# Side-chain substitutions in a minibinder against HscB

The starting design is a 74-residue minibinder that rests its first and third helices against a mostly helical surface of its target, the Fe-S protein assembly co-chaperone HscB.

Target: MCSNYFALFEIEPAFNIDLNELEKKYIALSRQFHPDINKEHYEKIININKAYKTLKSPLERAEHILDLYNIESKEDNLNTEILYESMEIREYLVGCDDFQSASKMIDEKIKDCMGILTNAFALKDFNDATSQVLRLKYLYKSFEEVKKNAANSNF

Starting design: SLLKRQFLAAIFADLEELSYEEAEGALRRVQATRAAVAASGDPSRDALVKLADAMIRVLRTALRVIRRRDRARQ

Computed backbone of the complex, before any changes:
Amino acid sequence: MCSNYFALFEIEPAFNIDLNELEKKYIALSRQFHPDINKEHYEKIININKAYKTLKSPLERAEHILDLYNIESKEDNLNTEILYESMEIREYLVGCDDFQSASKMIDEKIKDCMGILTNAFALKDFNDATSQVLRLKYLYKSFEEVKKNAANSNF
Amino acid sequence: SLLKRQFLAAIFADLEELSYEEAEGALRRVQATRAAVAASGDPSRDALVKLADAMIRVLRTALRVIRRRDRARQ
Repeated sequence: MCSNYFALFEIEPAFNIDLNELEKKYIALSRQFHPDINKEHYEKIININKAYKTLKSPLERAEHILDLYNIESKEDNLNTEILYESMEIREYLVGCDDFQSASKMIDEKIKDCMGILTNAFALKDFNDATSQVLRLKYLYKSFEEVKKNAANSNF
Repeated sequence: SLLKRQFLAAIFADLEELSYEEAEGALRRVQATRAAVAASGDPSRDALVKLADAMIRVLRTALRVIRRRDRARQ
């Protein structure tokens, strides 16, 4: 059983959380366990920082929820439609020089993925949740690829 | 399952950072796996062939990009 990072911040485990509330609780805990007050707080502040970083990231938050439910990602959770979407995006990006349109297309798919994840966790549909987590990993990778290609586009 | 492993590796790889030889090797491995799946009785055969064909197109495009980049550096 992994540690429950939601419990550390006194937030109910969910994919859709209030990030302003999370930040306020992070700041309060960081002040309480500031290392300048007590060196024994170093391990606690490291854990607080790791928990905050995890819950702030939608991808890491979703993976953490799956870990709390002891759900492992398996190959048979690979939805061929998601895999095909991922390869279609890759094919589009390799030949693409319209980076603004590519970024917009990927961002719209990220928003769609986030909506499906919210519903999957609310319904405890962990097969759909694990599939959409893989999709989100790929979408984030694709977004970084567009940023890299845009940086190189003037040559 | 072998094709899915090859697909996942290709999704997350920086394809343009591969050497030409590495990208060509990946292409040939996907082509071989496609042929094996196409000849199989796998119930997902048609979907897997479709995925392999998409990956072959991506790898061929990447090879053209790599070749042009390598020539520009010489």

Binder Phe7, Ala54 and Met55 gather around target Met87, while binder Ile11 and Phe12 meet target Tyr138. However plausible, all structures and binding effects here are computed rather than measured.

Each candidate alters the current lead, initially the starting design, and replaces it only if predicted to bind better.

## p.Leu15Met

Is predicted binding lower or higher after p.Leu15Met?

Result: Neither; essentially the same. Both loop side chains lie against target Arg90, and a new salt bridge from binder Arg5 to target Glu75 brings no evident benefit.

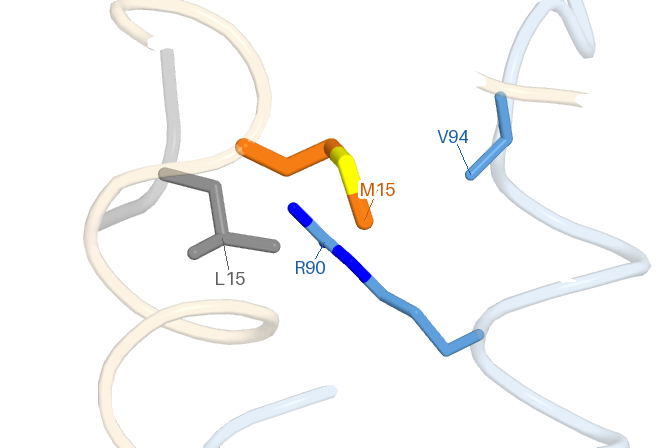
Binder p.Leu15Met, old side chain gray and new orange, with target Arg90 and Val94 in blue. These views use one predicted model apiece and draw its polar contacts as dashes; a bond that most other predictions lack is treated as absent in the text.

## p.Lys50Arg

Is p.Lys50Arg tolerated without loss of affinity?

Result: Yes, with predicted affinity unchanged. This helix 3 position stays positive and keeps touching target Tyr84. Its added salt bridge to target Glu81 apparently matters little.

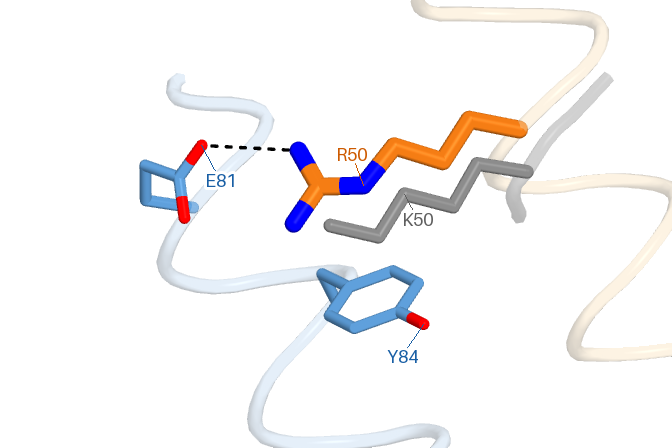
Binder p.Lys50Arg with target Glu81 and Tyr84.

## p.Val65Phe

True or false: p.Val65Phe weakens binding.

Result: False; modelled binding barely shifts. Valine in helix 3 only grazes target Val94, whereas phenylalanine covers Val94 and Gly95, perhaps too peripheral a patch to help.

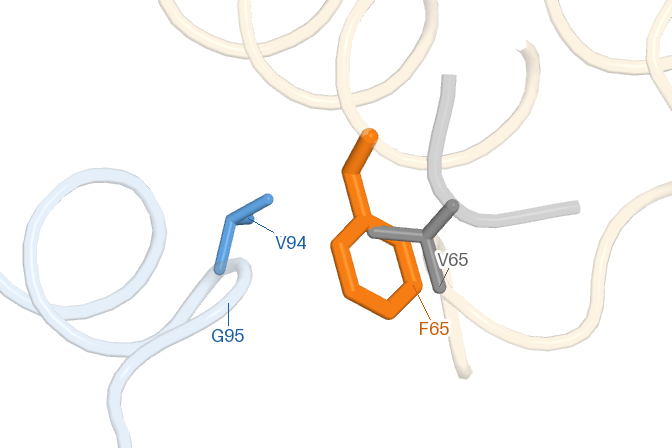
Binder p.Val65Phe with target Val94 and Gly95.

## p.Ile11Met and p.Val58Glu

Does the binder attach better after p.Ile11Met and p.Val58Glu?

Result: No, it is predicted to attach far less well. Previously, isoleucine in helix 1 met target Ser86 and Tyr138, and valine in helix 3 met target Arg90 and Glu91. The candidate cannot be placed reliably. Burying a negative charge near Glu91 may be costly, but this pair alone cannot assign blame.

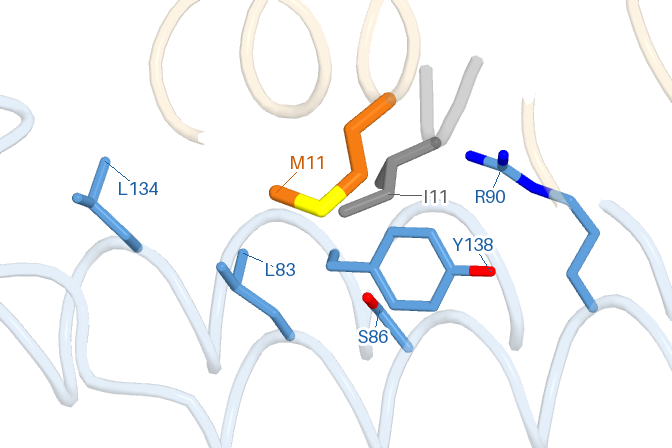
Binder p.Ile11Met with target Leu83, Ser86, Arg90, Leu134 and Tyr138.

## p.Glu16Leu

Tighter or looser binding after p.Glu16Leu?

Result: Much looser, by prediction. The loop glutamate only brushes target Val94, and the candidate's placement is uncertain, so the contacts leave this loss unexplained.

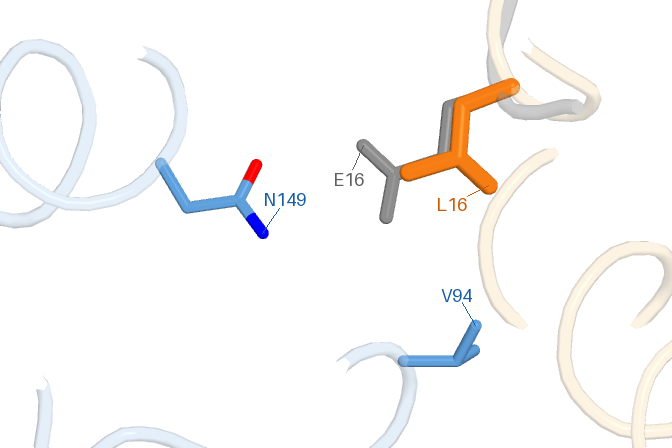
Binder p.Glu16Leu, overlaid on the earlier pose, with target Val94 and Asn149.

## p.Ala54Asp

Does p.Ala54Asp lower or raise binding?

Result: It lowers computed binding sharply. Alanine in helix 3 sits against target Met87. No dependable arrangement emerges with aspartate, whose charge probably fares poorly when shielded from water by methionine.

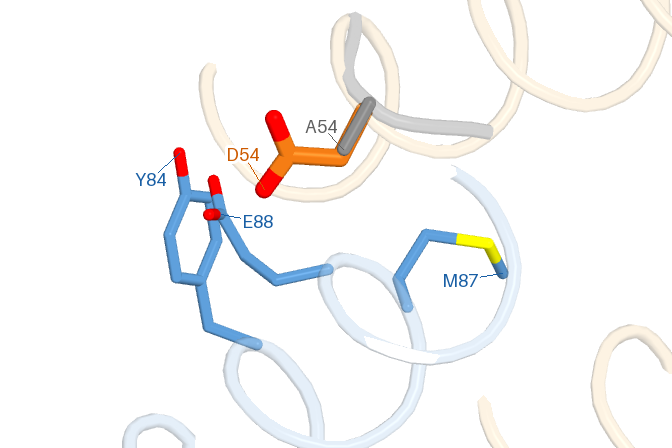
Binder p.Ala54Asp, overlaid on the earlier pose, with target Tyr84, Met87 and Glu88.

## p.Asp14Lys

Can the binder take p.Asp14Lys without losing affinity?

Result: No, much predicted affinity is lost. The loop aspartate pairs with target Lys141, although target Glu145 is also close. Lysine might repel Lys141, but its position is unresolved.

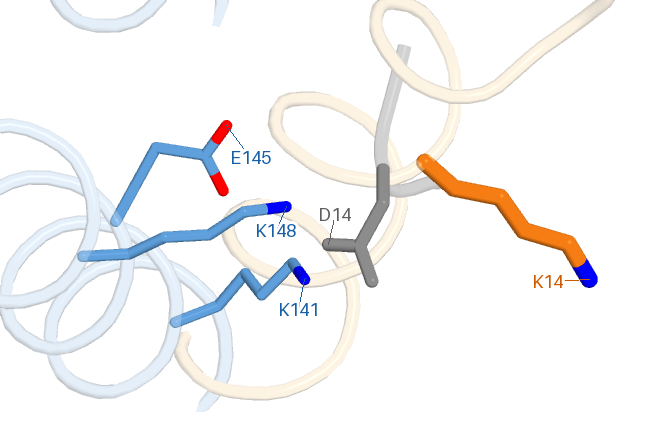
Binder p.Asp14Lys, overlaid on the earlier pose, with target Lys141, Glu145 and Lys148.

## p.Ser44Glu

True or false: p.Ser44Glu makes a weaker binder.

Result: False; it is predicted to be stronger and becomes the current lead. The loop serine has no lasting target contact, while the longer glutamate hydrogen-bonds to target Thr80, plausibly adding an anchor. Binder Leu8 also gains target Tyr138 and binder Asp14 pairs with target Lys148, though binder Phe12 loses target Leu134.

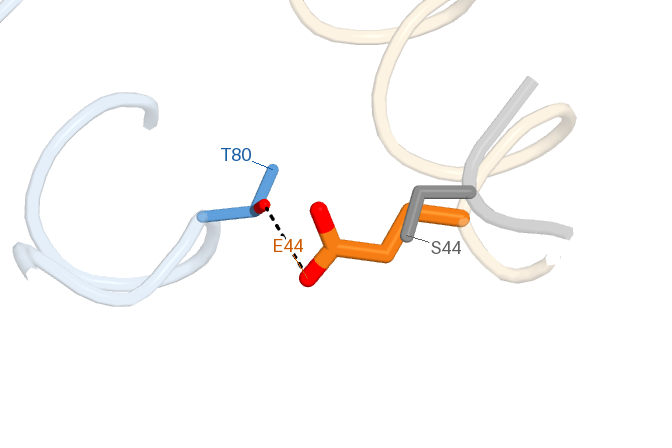
Binder p.Ser44Glu with target Thr80.

## p.Phe7Leu and p.Arg57Tyr

Is attachment better with p.Phe7Leu and p.Arg57Tyr?

Result: No, modelled attachment is worse. In the current lead, the helix 1 phenylalanine touches target Leu83, Ser86 and Met87, and the helix 3 arginine forms a salt bridge with target Glu91. Tyrosine cannot keep that charge pairing, but the new geometry is uncertain and neither substitution is tested alone.

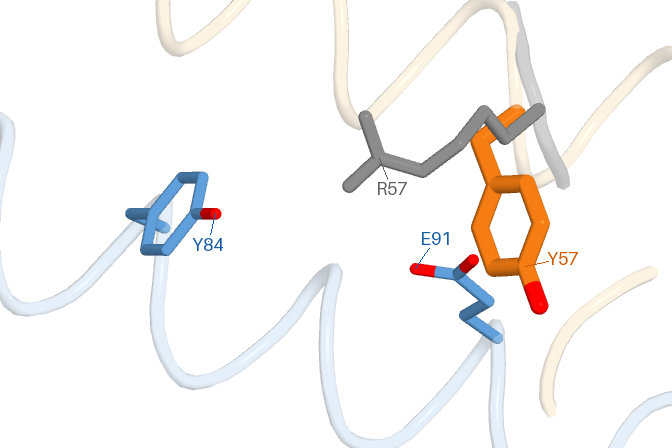
Binder p.Arg57Tyr, overlaid on the earlier pose, with target Tyr84 and Glu91.

## p.Ile11Met

Does p.Ile11Met alone tighten or loosen binding?

Result: Predicted binding is far tighter, making this the current lead. The helix 1 side chain trades target Ser86 for Leu134 while keeping Tyr138; flexible, unbranched methionine may fit this hydrophobic patch better. Binder Leu8 shifts from target Tyr138 to Leu134, and binder Ser1 gains a backbone hydrogen bond to target Asp76. The earlier paired loss now points toward p.Val58Glu, though the background differs.

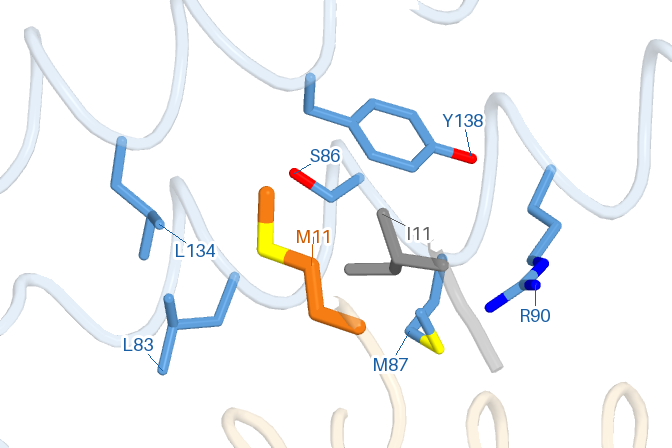
Binder p.Ile11Met with target Leu83, Ser86, Met87, Arg90, Leu134 and Tyr138.

## p.Leu8Ile

Is binding lower or higher with p.Leu8Ile?

Result: Lower, as computed. Isoleucine keeps target Leu78 and Leu134 and adds Glu75, but binder Ala47 and Leu51 both lose target Thr80. Branching near the helix 1 backbone may nudge the binder out of position.

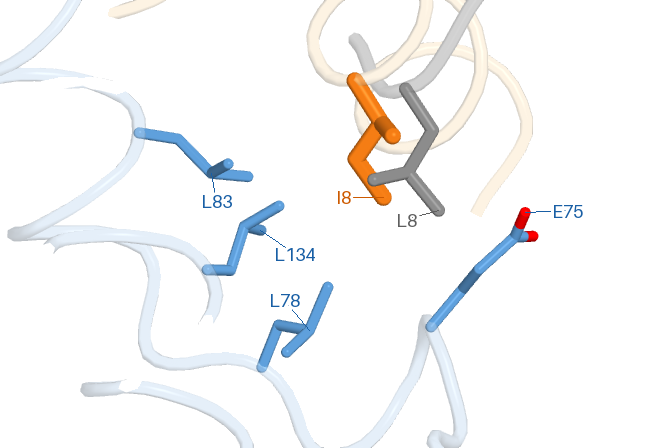
Binder p.Leu8Ile with target Glu75, Leu78, Leu83 and Leu134.

## p.Leu51Trp

Is p.Leu51Trp tolerated with affinity intact?

Result: No, expected affinity falls steeply. Leucine in helix 3 nestles against target Thr80, Leu83 and Tyr84. Tryptophan yields no trustworthy placement and is probably too bulky here.

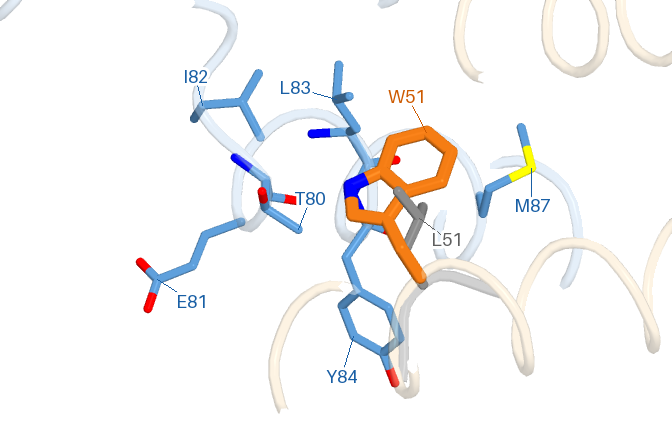
Binder p.Leu51Trp, overlaid on the earlier pose, with target Thr80, Leu83, Tyr84 and Met87.

## p.Lys4Arg

True or false: p.Lys4Arg weakens the binder's hold.

Result: True; the predicted hold is far weaker. Lysine in helix 1 hydrogen-bonds to target Thr80 and the backbone of target Asp76 and Leu78. Arginine merely skims target Thr80 and Leu83, and binder Glu44 loses its bond to Thr80. Despite equal charge, arginine's broad tip seems not to fit.

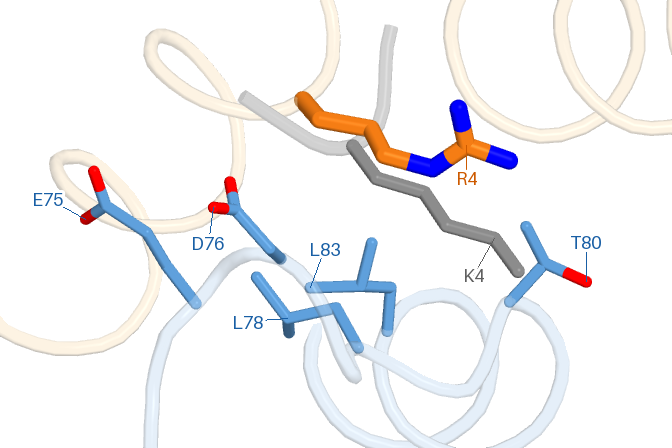
Binder p.Lys4Arg with target Glu75, Asp76, Leu78, Thr80 and Leu83.

## p.Asp14Tyr and p.Lys50Ile

Do p.Asp14Tyr and p.Lys50Ile improve attachment?

Result: No, computed attachment is far worse. In the current lead, the loop aspartate scarcely reaches target Arg90, and the helix 3 lysine lies along target Tyr84. Both charges disappear, but without a reliable structure or separate tests the cause remains open.

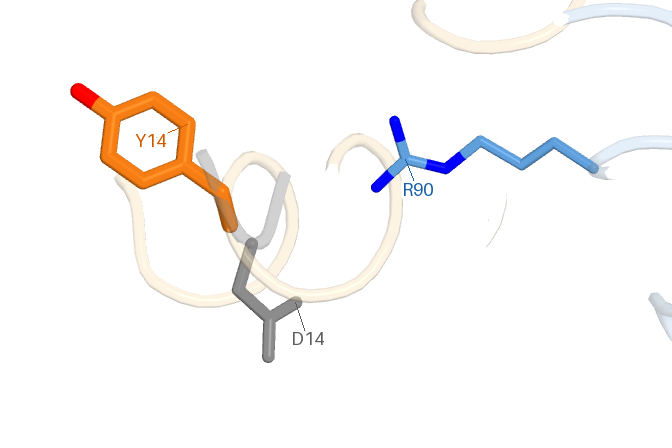
Binder p.Asp14Tyr, overlaid on the earlier pose, with target Arg90.

## p.Phe7Ala and p.Ala10Leu

Tighter or looser after p.Phe7Ala and p.Ala10Leu?

Result: Tighter in the prediction, and both pass into the current lead. Binder position 7 keeps target Leu83 but gives up Ser86 and Met87. One helical turn along, binder Leu10 picks up Met87 and retains the backbone hydrogen bond to target Arg90; binder Met11 also reaches Met87. Redistributing bulk may improve the fit, though neither substitution can take sole credit.

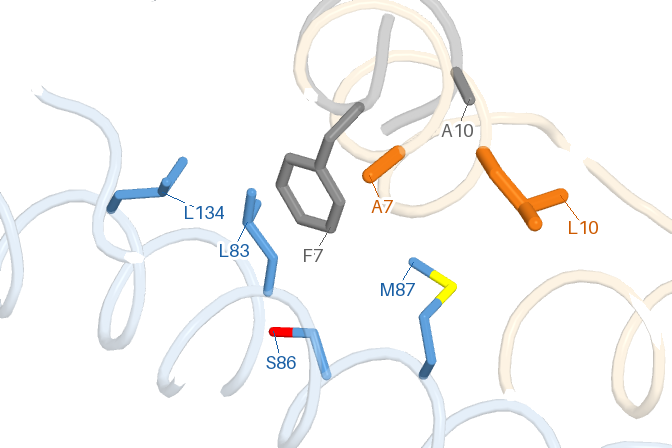
Binder p.Phe7Ala and p.Ala10Leu with target Leu83, Ser86, Met87 and Leu134.

## p.Glu16Lys and p.Leu51Val

Does binding fall or rise with p.Glu16Lys and p.Leu51Val?

Result: Neither; predicted binding is about the same. The loop lysine turns a faint contact with target Asn149 into a hydrogen bond. Valine in helix 3 keeps target Leu83 and Tyr84 but loses Thr80, which also loses its bonds to binder Lys4 and Glu44. Gains and losses may cancel.

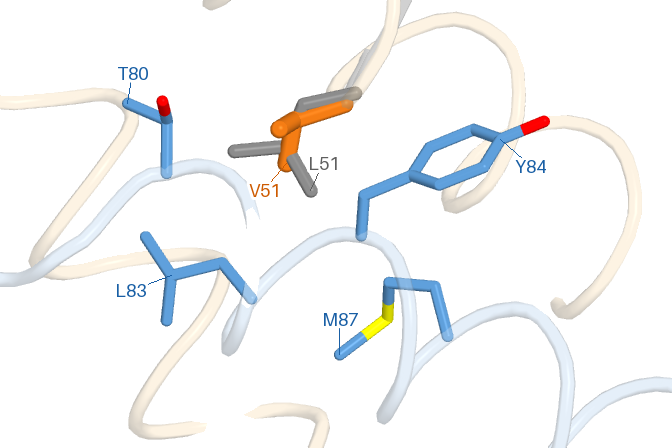
Binder p.Leu51Val with target Thr80, Leu83, Tyr84 and Met87.

## p.Thr61Ile

Is affinity preserved after p.Thr61Ile?

Result: Yes, modelled affinity is essentially unchanged. Isoleucine in helix 3 keeps target Val94 and adds Glu91, suggesting that either branched side chain suffices.

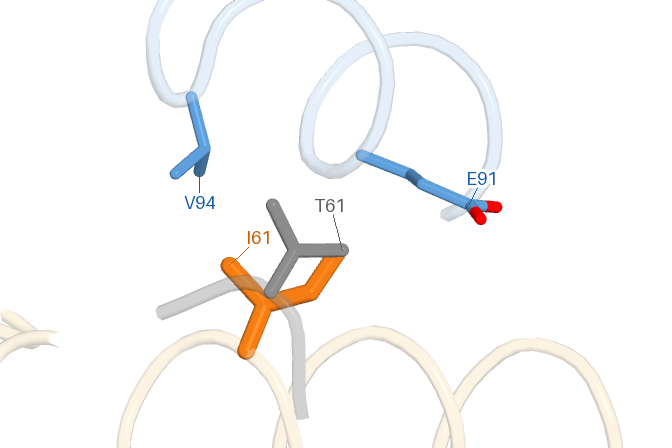
Binder p.Thr61Ile with target Glu91 and Val94.

## p.Met11Leu

True or false: p.Met11Leu gives weaker binding.

Result: False; predicted binding hardly moves. Leucine in helix 1 keeps target Ser86, Met87 and Tyr138, but loses Leu134 and a backbone hydrogen bond to target Lys141. Methionine's reach to Leu134 therefore seems dispensable here.

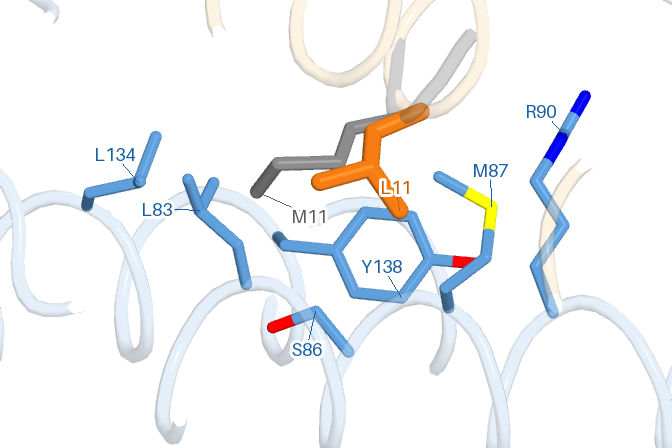
Binder p.Met11Leu with target Leu83, Ser86, Met87, Arg90, Leu134 and Tyr138.

## What does HscB want from a binder?

The best design overall carries p.Phe7Ala, p.Ala10Leu, p.Ile11Met and p.Ser44Glu. It is predicted to bind far better than the start, with a confidently modelled interface.

Final design: SLLKRQALALMFADLEELSYEEAEGALRRVQATRAAVAASGDPERDALVKLADAMIRVLRTALRVIRRRDRARQ

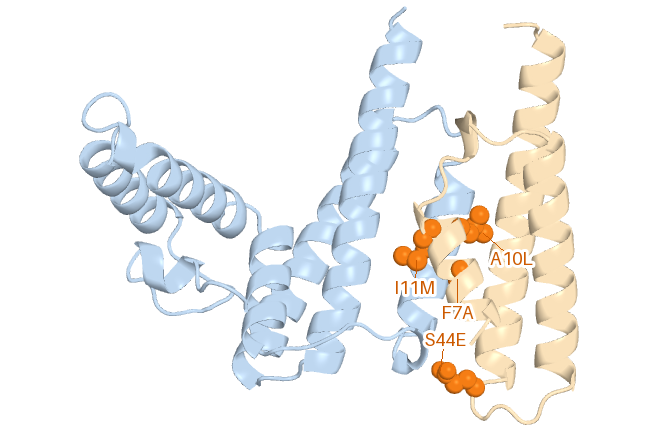
The final complex, target pale blue and binder pale orange, with side chains changed from the start as orange spheres.

The predictions favor a hydrophobic centre. Binder Leu10, Met11, Ala54, Met55 and Val58 surround target Met87, while binder Leu8, Met11 and Phe12 cover the patch at target Leu134 and Tyr138. Binder position 11 suits methionine or leucine, and position 8 prefers leucine to isoleucine, so both appear to favor side chains without branching next to the backbone. Position 51 suits a medium aliphatic residue, and alanine at 7 works alongside leucine at 10.

Around this centre, the favored design uses polar anchors: binder Lys4 and Glu44 at target Thr80, and binder Arg57 at target Glu91.

The predictions argue against arginine at binder position 4, lysine at 14, leucine at 16, tryptophan at 51, aspartate at 54 and probably glutamate at 58. Extra hydrophobic bulk at 61 or 65 brings no computed gain.